Minibinder substitutions against a Campylobacter GGDEF domain-containing protein

The binder covered a patch of the target, a GGDEF domain-containing protein from Campylobacter, made up of one face of a helix, a neighbouring strand and the loop leading into that strand. Isoleucine and valine side chains lay there among charged and polar ones. The starting design, a 72-residue minibinder, met this surface mainly with its third and fourth helices.

Target sequence: NRRYFYQDIEEYVQTAEELDEPYAFAMLDIDHFKKINDTYGHDGGDKILKSLAKILTDNTKGSDVVARFGGEEFCVVLKKIAKEEAIKFFVNLRAKVAENVVMIKDKPVRVTVSIGISFGKGHCEIDDMLEAGDSALYVAKENGRNRVEIAL

Starting binder sequence: QTAEEISEELRALAGSDELDAIIDALIEGKIDISEALNEIEAVAREEGHSQETIDDMFVLLVRLDSALKAEQ

Predicted complex (target, then binder):
């Protein structure tokens, strides 16, 4: 949950800010996840969650942080990465999720994600970074889902 | 590197009126970087650009946005 994520990254964020080390945060949410559960049951939804988790872990470094924040929300911290490279990573991650096929009871199922990106460099608190990412995620959903939004 | 220099490089990769229009809109402040990235992705893929070229466009677009803000 959100509190455990804070515990996992608080020391890193403090150290990275002290060392002026660039890093990026993203909040991700599976589009229309309730519809997936309604259509394929919770077992089907669990397969989708596991598939997304695998895509995230397969495409991040071992030093990066991937955490599940809630029912269909995931958080990613990319360490030691420039802003443009992080944005490239998440734009391409969105496409990779959209193209991925999960077999649920022999039926091919696709989902998309909405992504809100924020950067901690120059921010005063980890809460502000998380809130910025969450607000950008909200905008991504409002603008049609299956898209990336970058926090101001 | 100046915003003008970055935009020239980006347009050379883009090579189309539709992609140039997105670049123009960002420079003019009519769209923000998030909208520009999503539109560039969609149009460049439709026009058949390689993934390597599309990745270069993403990077240049972000650098362009940063340079524009720094030059204001």
């Amino acid at each position: 949950n959100r509190r455990y994520f804070y515990q996992d990254i608080e020391e890193y964020v403090q150290t990275a800010e002290e060392l002026d080390e660039p890093y990026a945060f993203a909040m991700l949410d599976i589009d229309h996840f309730k519809k997936i559960n309604d259509t394929y049951g919770h077992d089907g939804g669990d397969k989708i969650l596991k598939s997304l988790a695998k895509i995230l872990t397969d495409n991040t470094k071992g030093s990066d942080v991937v955490a599940r924040f809630g029912g269909e929300e995931f958080c990613v911290v990319l360490k030691k990465i420039a802003k443009e490279e992080a944005i490239k990573f998440f734009v391409n991650l969105r496409a990779k999720v959209a193209e991925n096929v999960v077999m649920i009871k022999d039926k091919p199922v696709r989902v998309t994600v909405s992504i809100g990106i924020s950067f901690g460099k120059g921010h005063c608190e980890i809460d502000d970074m998380l809130e910025a990412g969450d607000s950008a995620l909200y905008v991504a959903k409002e603008n049609g889902r299956n898209r990336v939004e970058i926090a101001l | 590197q100046t915003a003008e220099e970055i935009s020239e490089e980006l347009r050379a990769l883009a090579g189309s009126d539709e992609l140039d229009a997105i670049i123009d809109a960002l420079i003019e402040g009519k769209i923000d970087i998030s909208e520009a990235l999503n539109e560039i992705e969609a149009v460049a893929r439709e026009e058949g650009h390689s993934q390597e070229t599309i990745d270069d466009m993403f990077v240049l677009l972000v650098r362009l946005d940063s340079a524009l803000k720094a030059e204001q």

All structures and binding effects described here, however plausible, were computed rather than measured. Each variant was made from, and compared with, the best binder up to that point, called the parent. Substitutions were always in the binder.

1. Glu41→Tyr in helix 3, together with Asp55→Gln in helix 4, gave a much lower predicted affinity. In the parent, Glu41 lay against target Val91 and formed a salt bridge with Arg94, while Asp55 touched target Lys88 and hydrogen-bonded to Asn92. The variant docked differently: Tyr41 had no stable partner, and Gln55 met target Lys83 and hydrogen-bonded to Glu84. Either substitution, or both, could have undone the original arrangement.

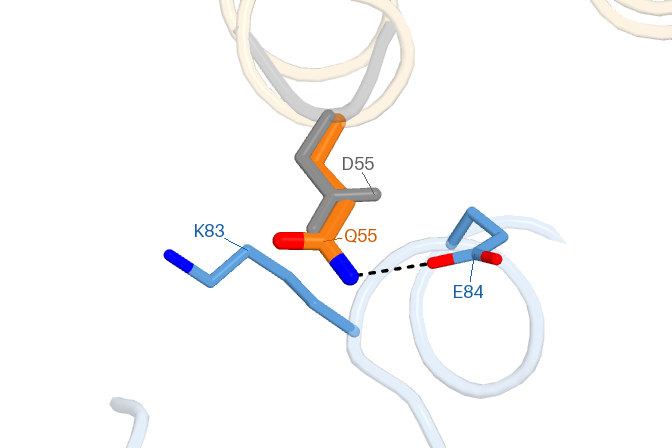
Asp55→Gln with the parent laid onto the new pose, showing the old side chain in gray, the new one in orange and target Lys83 and Glu84 in blue. The close-ups each come from a single predicted structure, whose polar contacts are dashed; some don't hold up in repeat predictions, and the text doesn't count them.

2. With Asp17→Pro in helix 2 and Glu39→Arg in helix 3, predicted affinity was higher. Neither position made lasting contact with the target before or after, so the contacts did not explain the gain. An effect on the binder's own fold or charge was possible, but neither substitution could be credited alone. Both were carried forward.

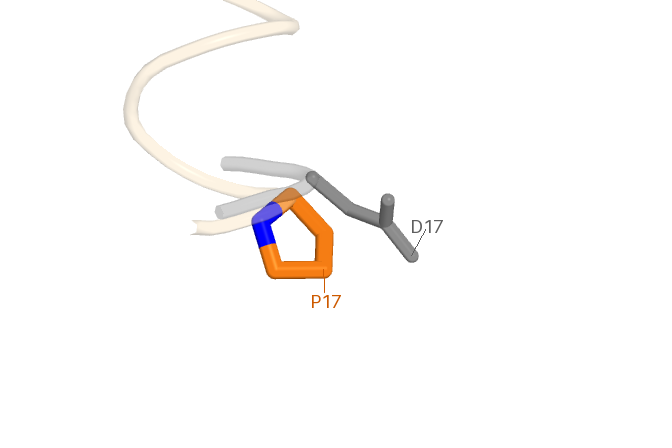
Asp17→Pro, with no target residue near enough to be drawn.

3. Glu41→Lys lowered predicted affinity. The contacts with target Val91 and Arg94 disappeared, and in a different pose the lysine formed a salt bridge with target Glu84. A positive charge was probably unwelcome beside Arg94, and the new ion pair apparently did not make up for the old one.

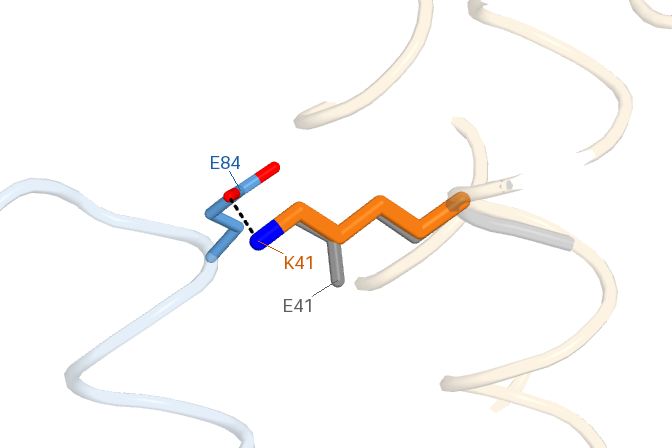
Glu41→Lys and target Glu84, with the parent superimposed on the new pose.

4. Ser34→Lys, in helix 3, also led to a lower predicted affinity. The serine had rested on the target's strand, hydrogen-bonding to Glu149 and to the backbone of Ile150. The binder now sat differently, with Lys34 against target Val91. A long side chain probably could not reproduce the close-range bonds of a small polar one, even with an acidic partner available.

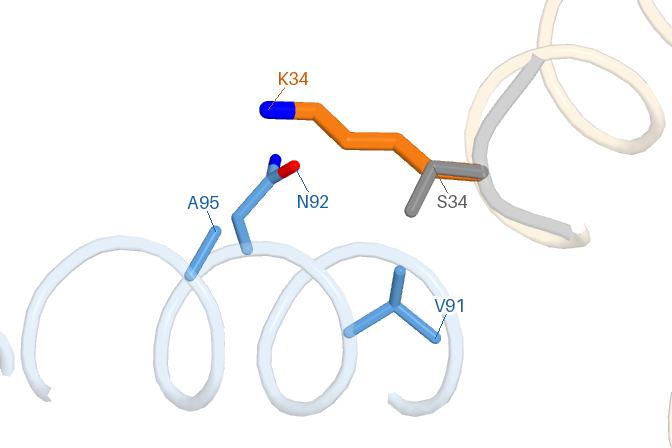
Ser34→Lys near target Val91, Asn92 and Ala95, with the parent laid onto the new pose.

5. For Glu41→Met, predicted affinity was far lower. Methionine might in principle have kept the nonpolar contact with target Val91, but it had no charge to pair with Arg94. The binder adopted another pose, with Met41 against target Glu84, which suggested that the salt bridge helped to position helix 3.

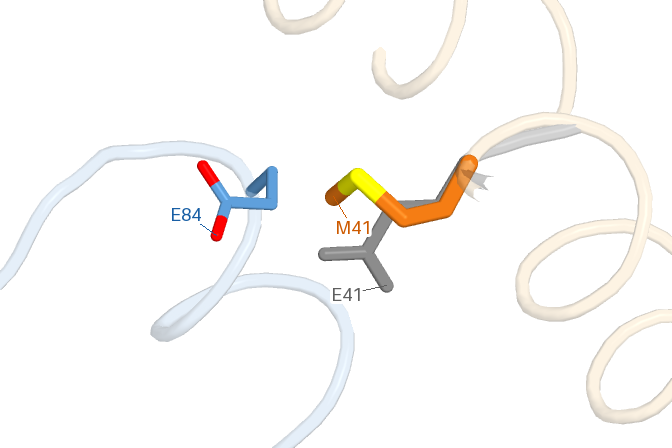
Glu41→Met and target Glu84, with the parent overlaid on the new pose.

6. Val59→Ile, in helix 4, raised predicted affinity. Valine had touched only Glu84 of the target, whereas isoleucine reached Glu85 and Lys88 as well. Its extra carbon probably covered more of the aliphatic stems of these charged residues. Elsewhere, binder Val62 lost contact with target Lys83, and binder Arg45 came near the similarly charged target Arg94. This variant became the parent.

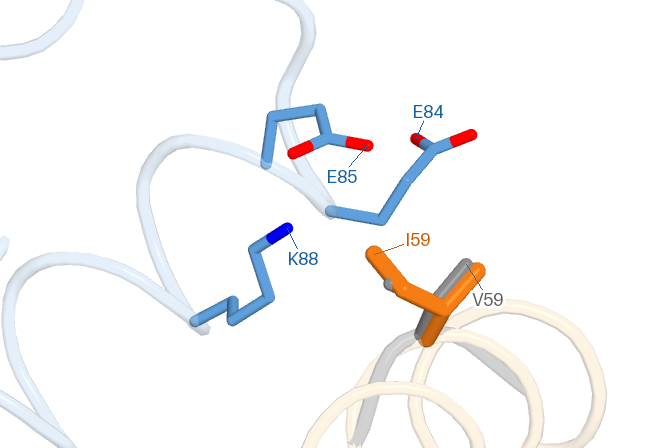
Val59→Ile beside target Glu84, Glu85 and Lys88.

7. After Leu37→Met in helix 3, predicted affinity was much lower. Methionine kept leucine's contact with target Ile87 and added one with Val91, but the binder shifted. Binder Glu41 came off target Val91, binder Arg45 lost a hydrogen bond to target Asn92, and binder Asp32 moved away from the like charge of target Glu149. The branched leucine may have seated the helix in a way that the longer, more flexible methionine could not.

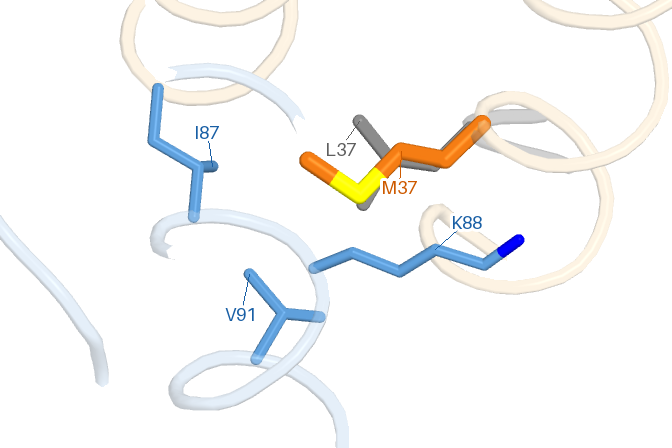
Leu37→Met among target Ile87, Lys88 and Val91, with the parent laid onto the new pose.

8. Combining Leu37→Tyr with Asp55→Gly made predicted affinity far lower. No reliable pose emerged, so the fate of the old contacts with target Ile87, Lys88 and Asn92 was unknown. Tyrosine may have been too bulky for the leucine site, while glycine removed a hydrogen-bonding side chain and may have loosened helix 4. Their effects could not be separated.

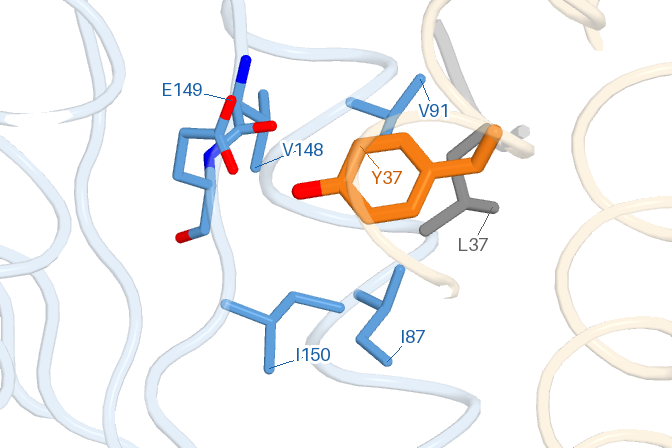
Leu37→Tyr with target Ile87, Val91, Val148, Glu149 and Ile150.

9. Phe58→Ile, in helix 4, gave a higher predicted affinity. Both side chains lay against target Lys88 and Val91, so no change of partners accounted for the result. The smaller aliphatic residue may simply have fitted this face of the target's helix better than the ring did. The substitution was kept in the parent.

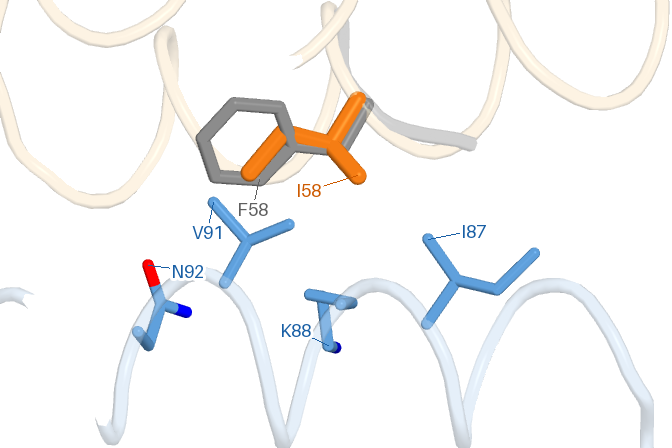
Phe58→Ile with target Ile87, Lys88, Val91 and Asn92.

10. The pair Glu41→Thr and Asp55→Glu left predicted affinity much lower. In a changed pose, Thr41 touched target Glu84 and Lys88 and hydrogen-bonded to the latter, while Glu55 lay against target Lys83. The parent's bonds from these positions to target Arg94 and Asn92 were gone. Losing Glu41 had been costly by itself in other variants, so the result said little about a longer acid at position 55.

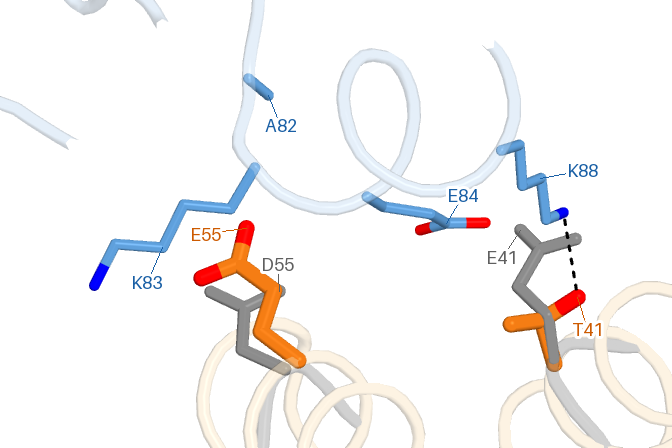
Glu41→Thr and Asp55→Glu near target Ala82, Lys83, Glu84 and Lys88, with the parent superimposed on the new pose.

11. With Glu35→Asp in helix 3, predicted affinity was essentially unchanged. The shorter acid preserved the salt bridge to Arg147 in the target's loop, although binder Arg45 lost its hydrogen bond to target Asn92. Side-chain length seemed to matter little as long as the charge remained. The parent kept Glu35.

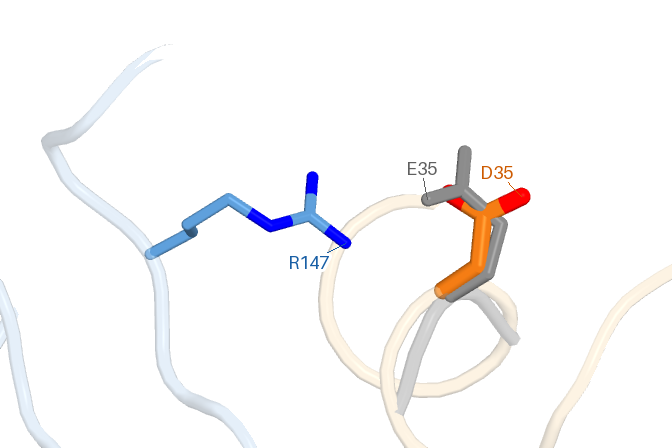
Glu35→Asp beside target Arg147.

12. Glu35→Ile resulted in a far lower predicted affinity. Isoleucine could not pair with target Arg147 and found no other consistent partner. The bond from binder Arg45 to target Asn92 was lost again, but aspartate had lost it too without evident cost. That comparison pointed to the missing salt bridge as the likelier cause.

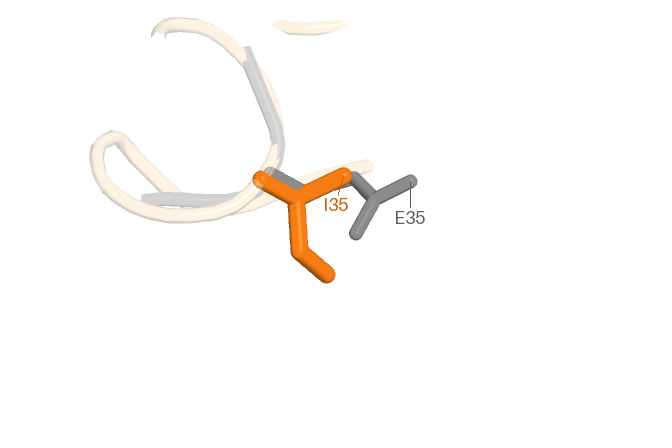
Glu35→Ile with the parent laid onto the new pose and no target residue close enough to be drawn.

13. Glu41→Ala lowered predicted affinity sharply. Alanine only grazed target Val91 and offered nothing to Arg94. Because so small a residue was unlikely to clash, the loss suggested that glutamate's own reach and charge were what counted, in line with the other substitutions at this position.

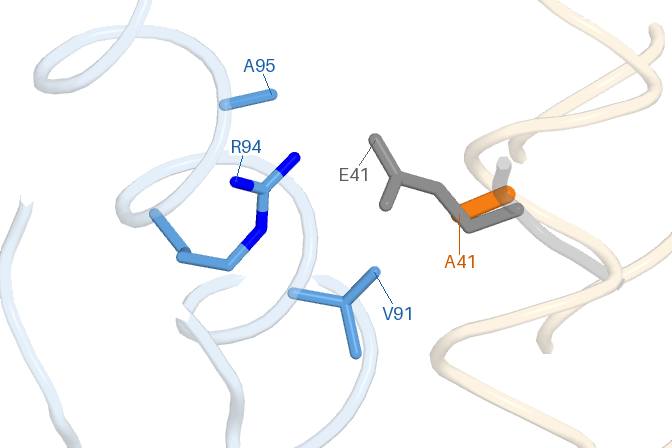
Glu41→Ala with target Val91, Arg94 and Ala95.

14. For Leu37→Gln, predicted affinity was much lower. Leucine had rested against target Ile87, whereas the variant could not be placed on the target with confidence. Glutamine was similar in size, but its amide was probably costly to bury against a nonpolar patch, and like methionine it lacked leucine's branched hydrocarbon tip.

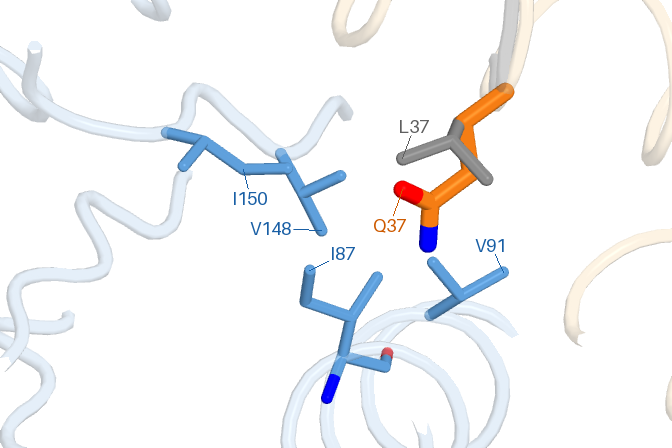
Leu37→Gln with the variant laid onto the parent's pose, near target Ile87, Val91, Val148 and Ile150.

15. Ser34→Asn gave a lower predicted affinity. Asparagine retained the hydrogen bonds to target Glu149 and the Ile150 backbone and added packing against Ile150, while binder Asp32 moved away from target Glu149. These contacts did not explain the loss, though the larger side chain may have fitted less comfortably against the strand.

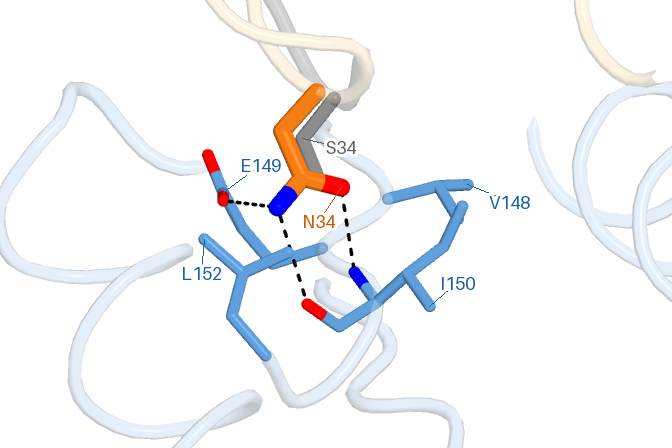
Ser34→Asn beside target Val148, Glu149, Ile150 and Leu152.

16. With Ile59→Ser, predicted affinity was lower. Serine still touched target Glu84 and gained a hydrogen bond to it, but no longer reached Glu85 or Lys88. As in the comparison with valine, broader nonpolar coverage appeared to be the advantage of isoleucine, and one new hydrogen bond did not replace it.

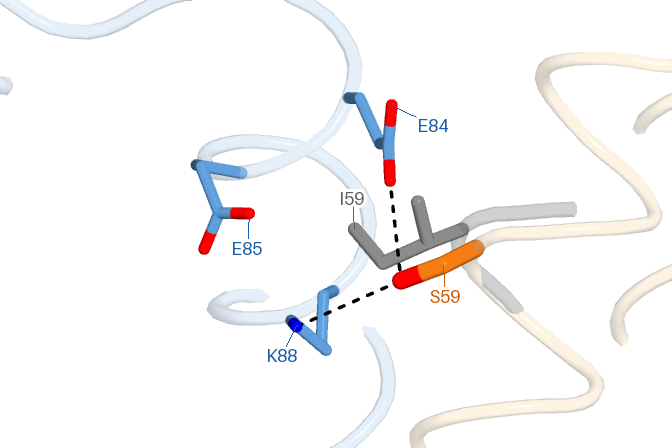
Ile59→Ser with target Glu84, Glu85 and Lys88.

The best design overall was variant 9, which carried Asp17→Pro, Glu39→Arg, Phe58→Ile and Val59→Ile. Its predicted affinity was far higher than that of the starting design, and its interface was modelled with confidence.

Final binder sequence: QTAEEISEELRALAGSPELDAIIDALIEGKIDISEALNRIEAVAREEGHSQETIDDMIILLVRLDSALKAEQ

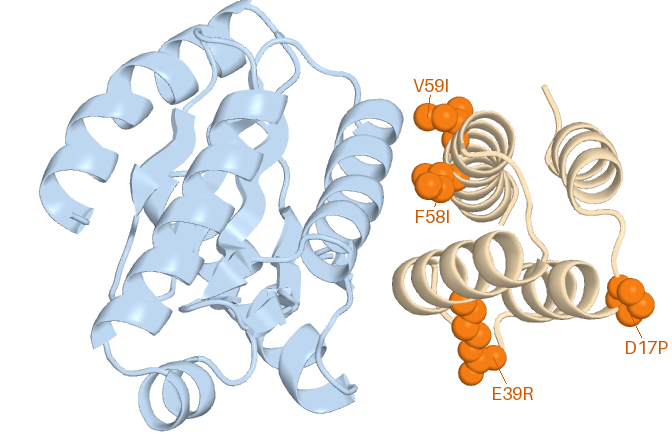
The final complex, with the target in pale blue, the binder in pale orange and the side chains that differ from the start as orange spheres.

Against this target, the predictions favored aliphatic packing flanked by acids that paired with its arginines. On binder helix 3, that meant leucine at 37 against target Ile87, glutamate at 41 for target Val91 and Arg94, either acid at 35 for target Arg147, and a small serine at 34 against the strand. On helix 4, they favored isoleucine at both 58 and 59, covering target Val91 and the side chains of Glu84, Glu85 and Lys88. Binder Asp55, hydrogen-bonded to target Asn92, was retained but never tested alone, and Pro17 and Arg39 were favored as a pair away from the interface. The changes to avoid, by these predictions, were removing the negative charge at 35 or 41, enlarging 34, shrinking 59, and replacing Leu37 even with a side chain of similar size.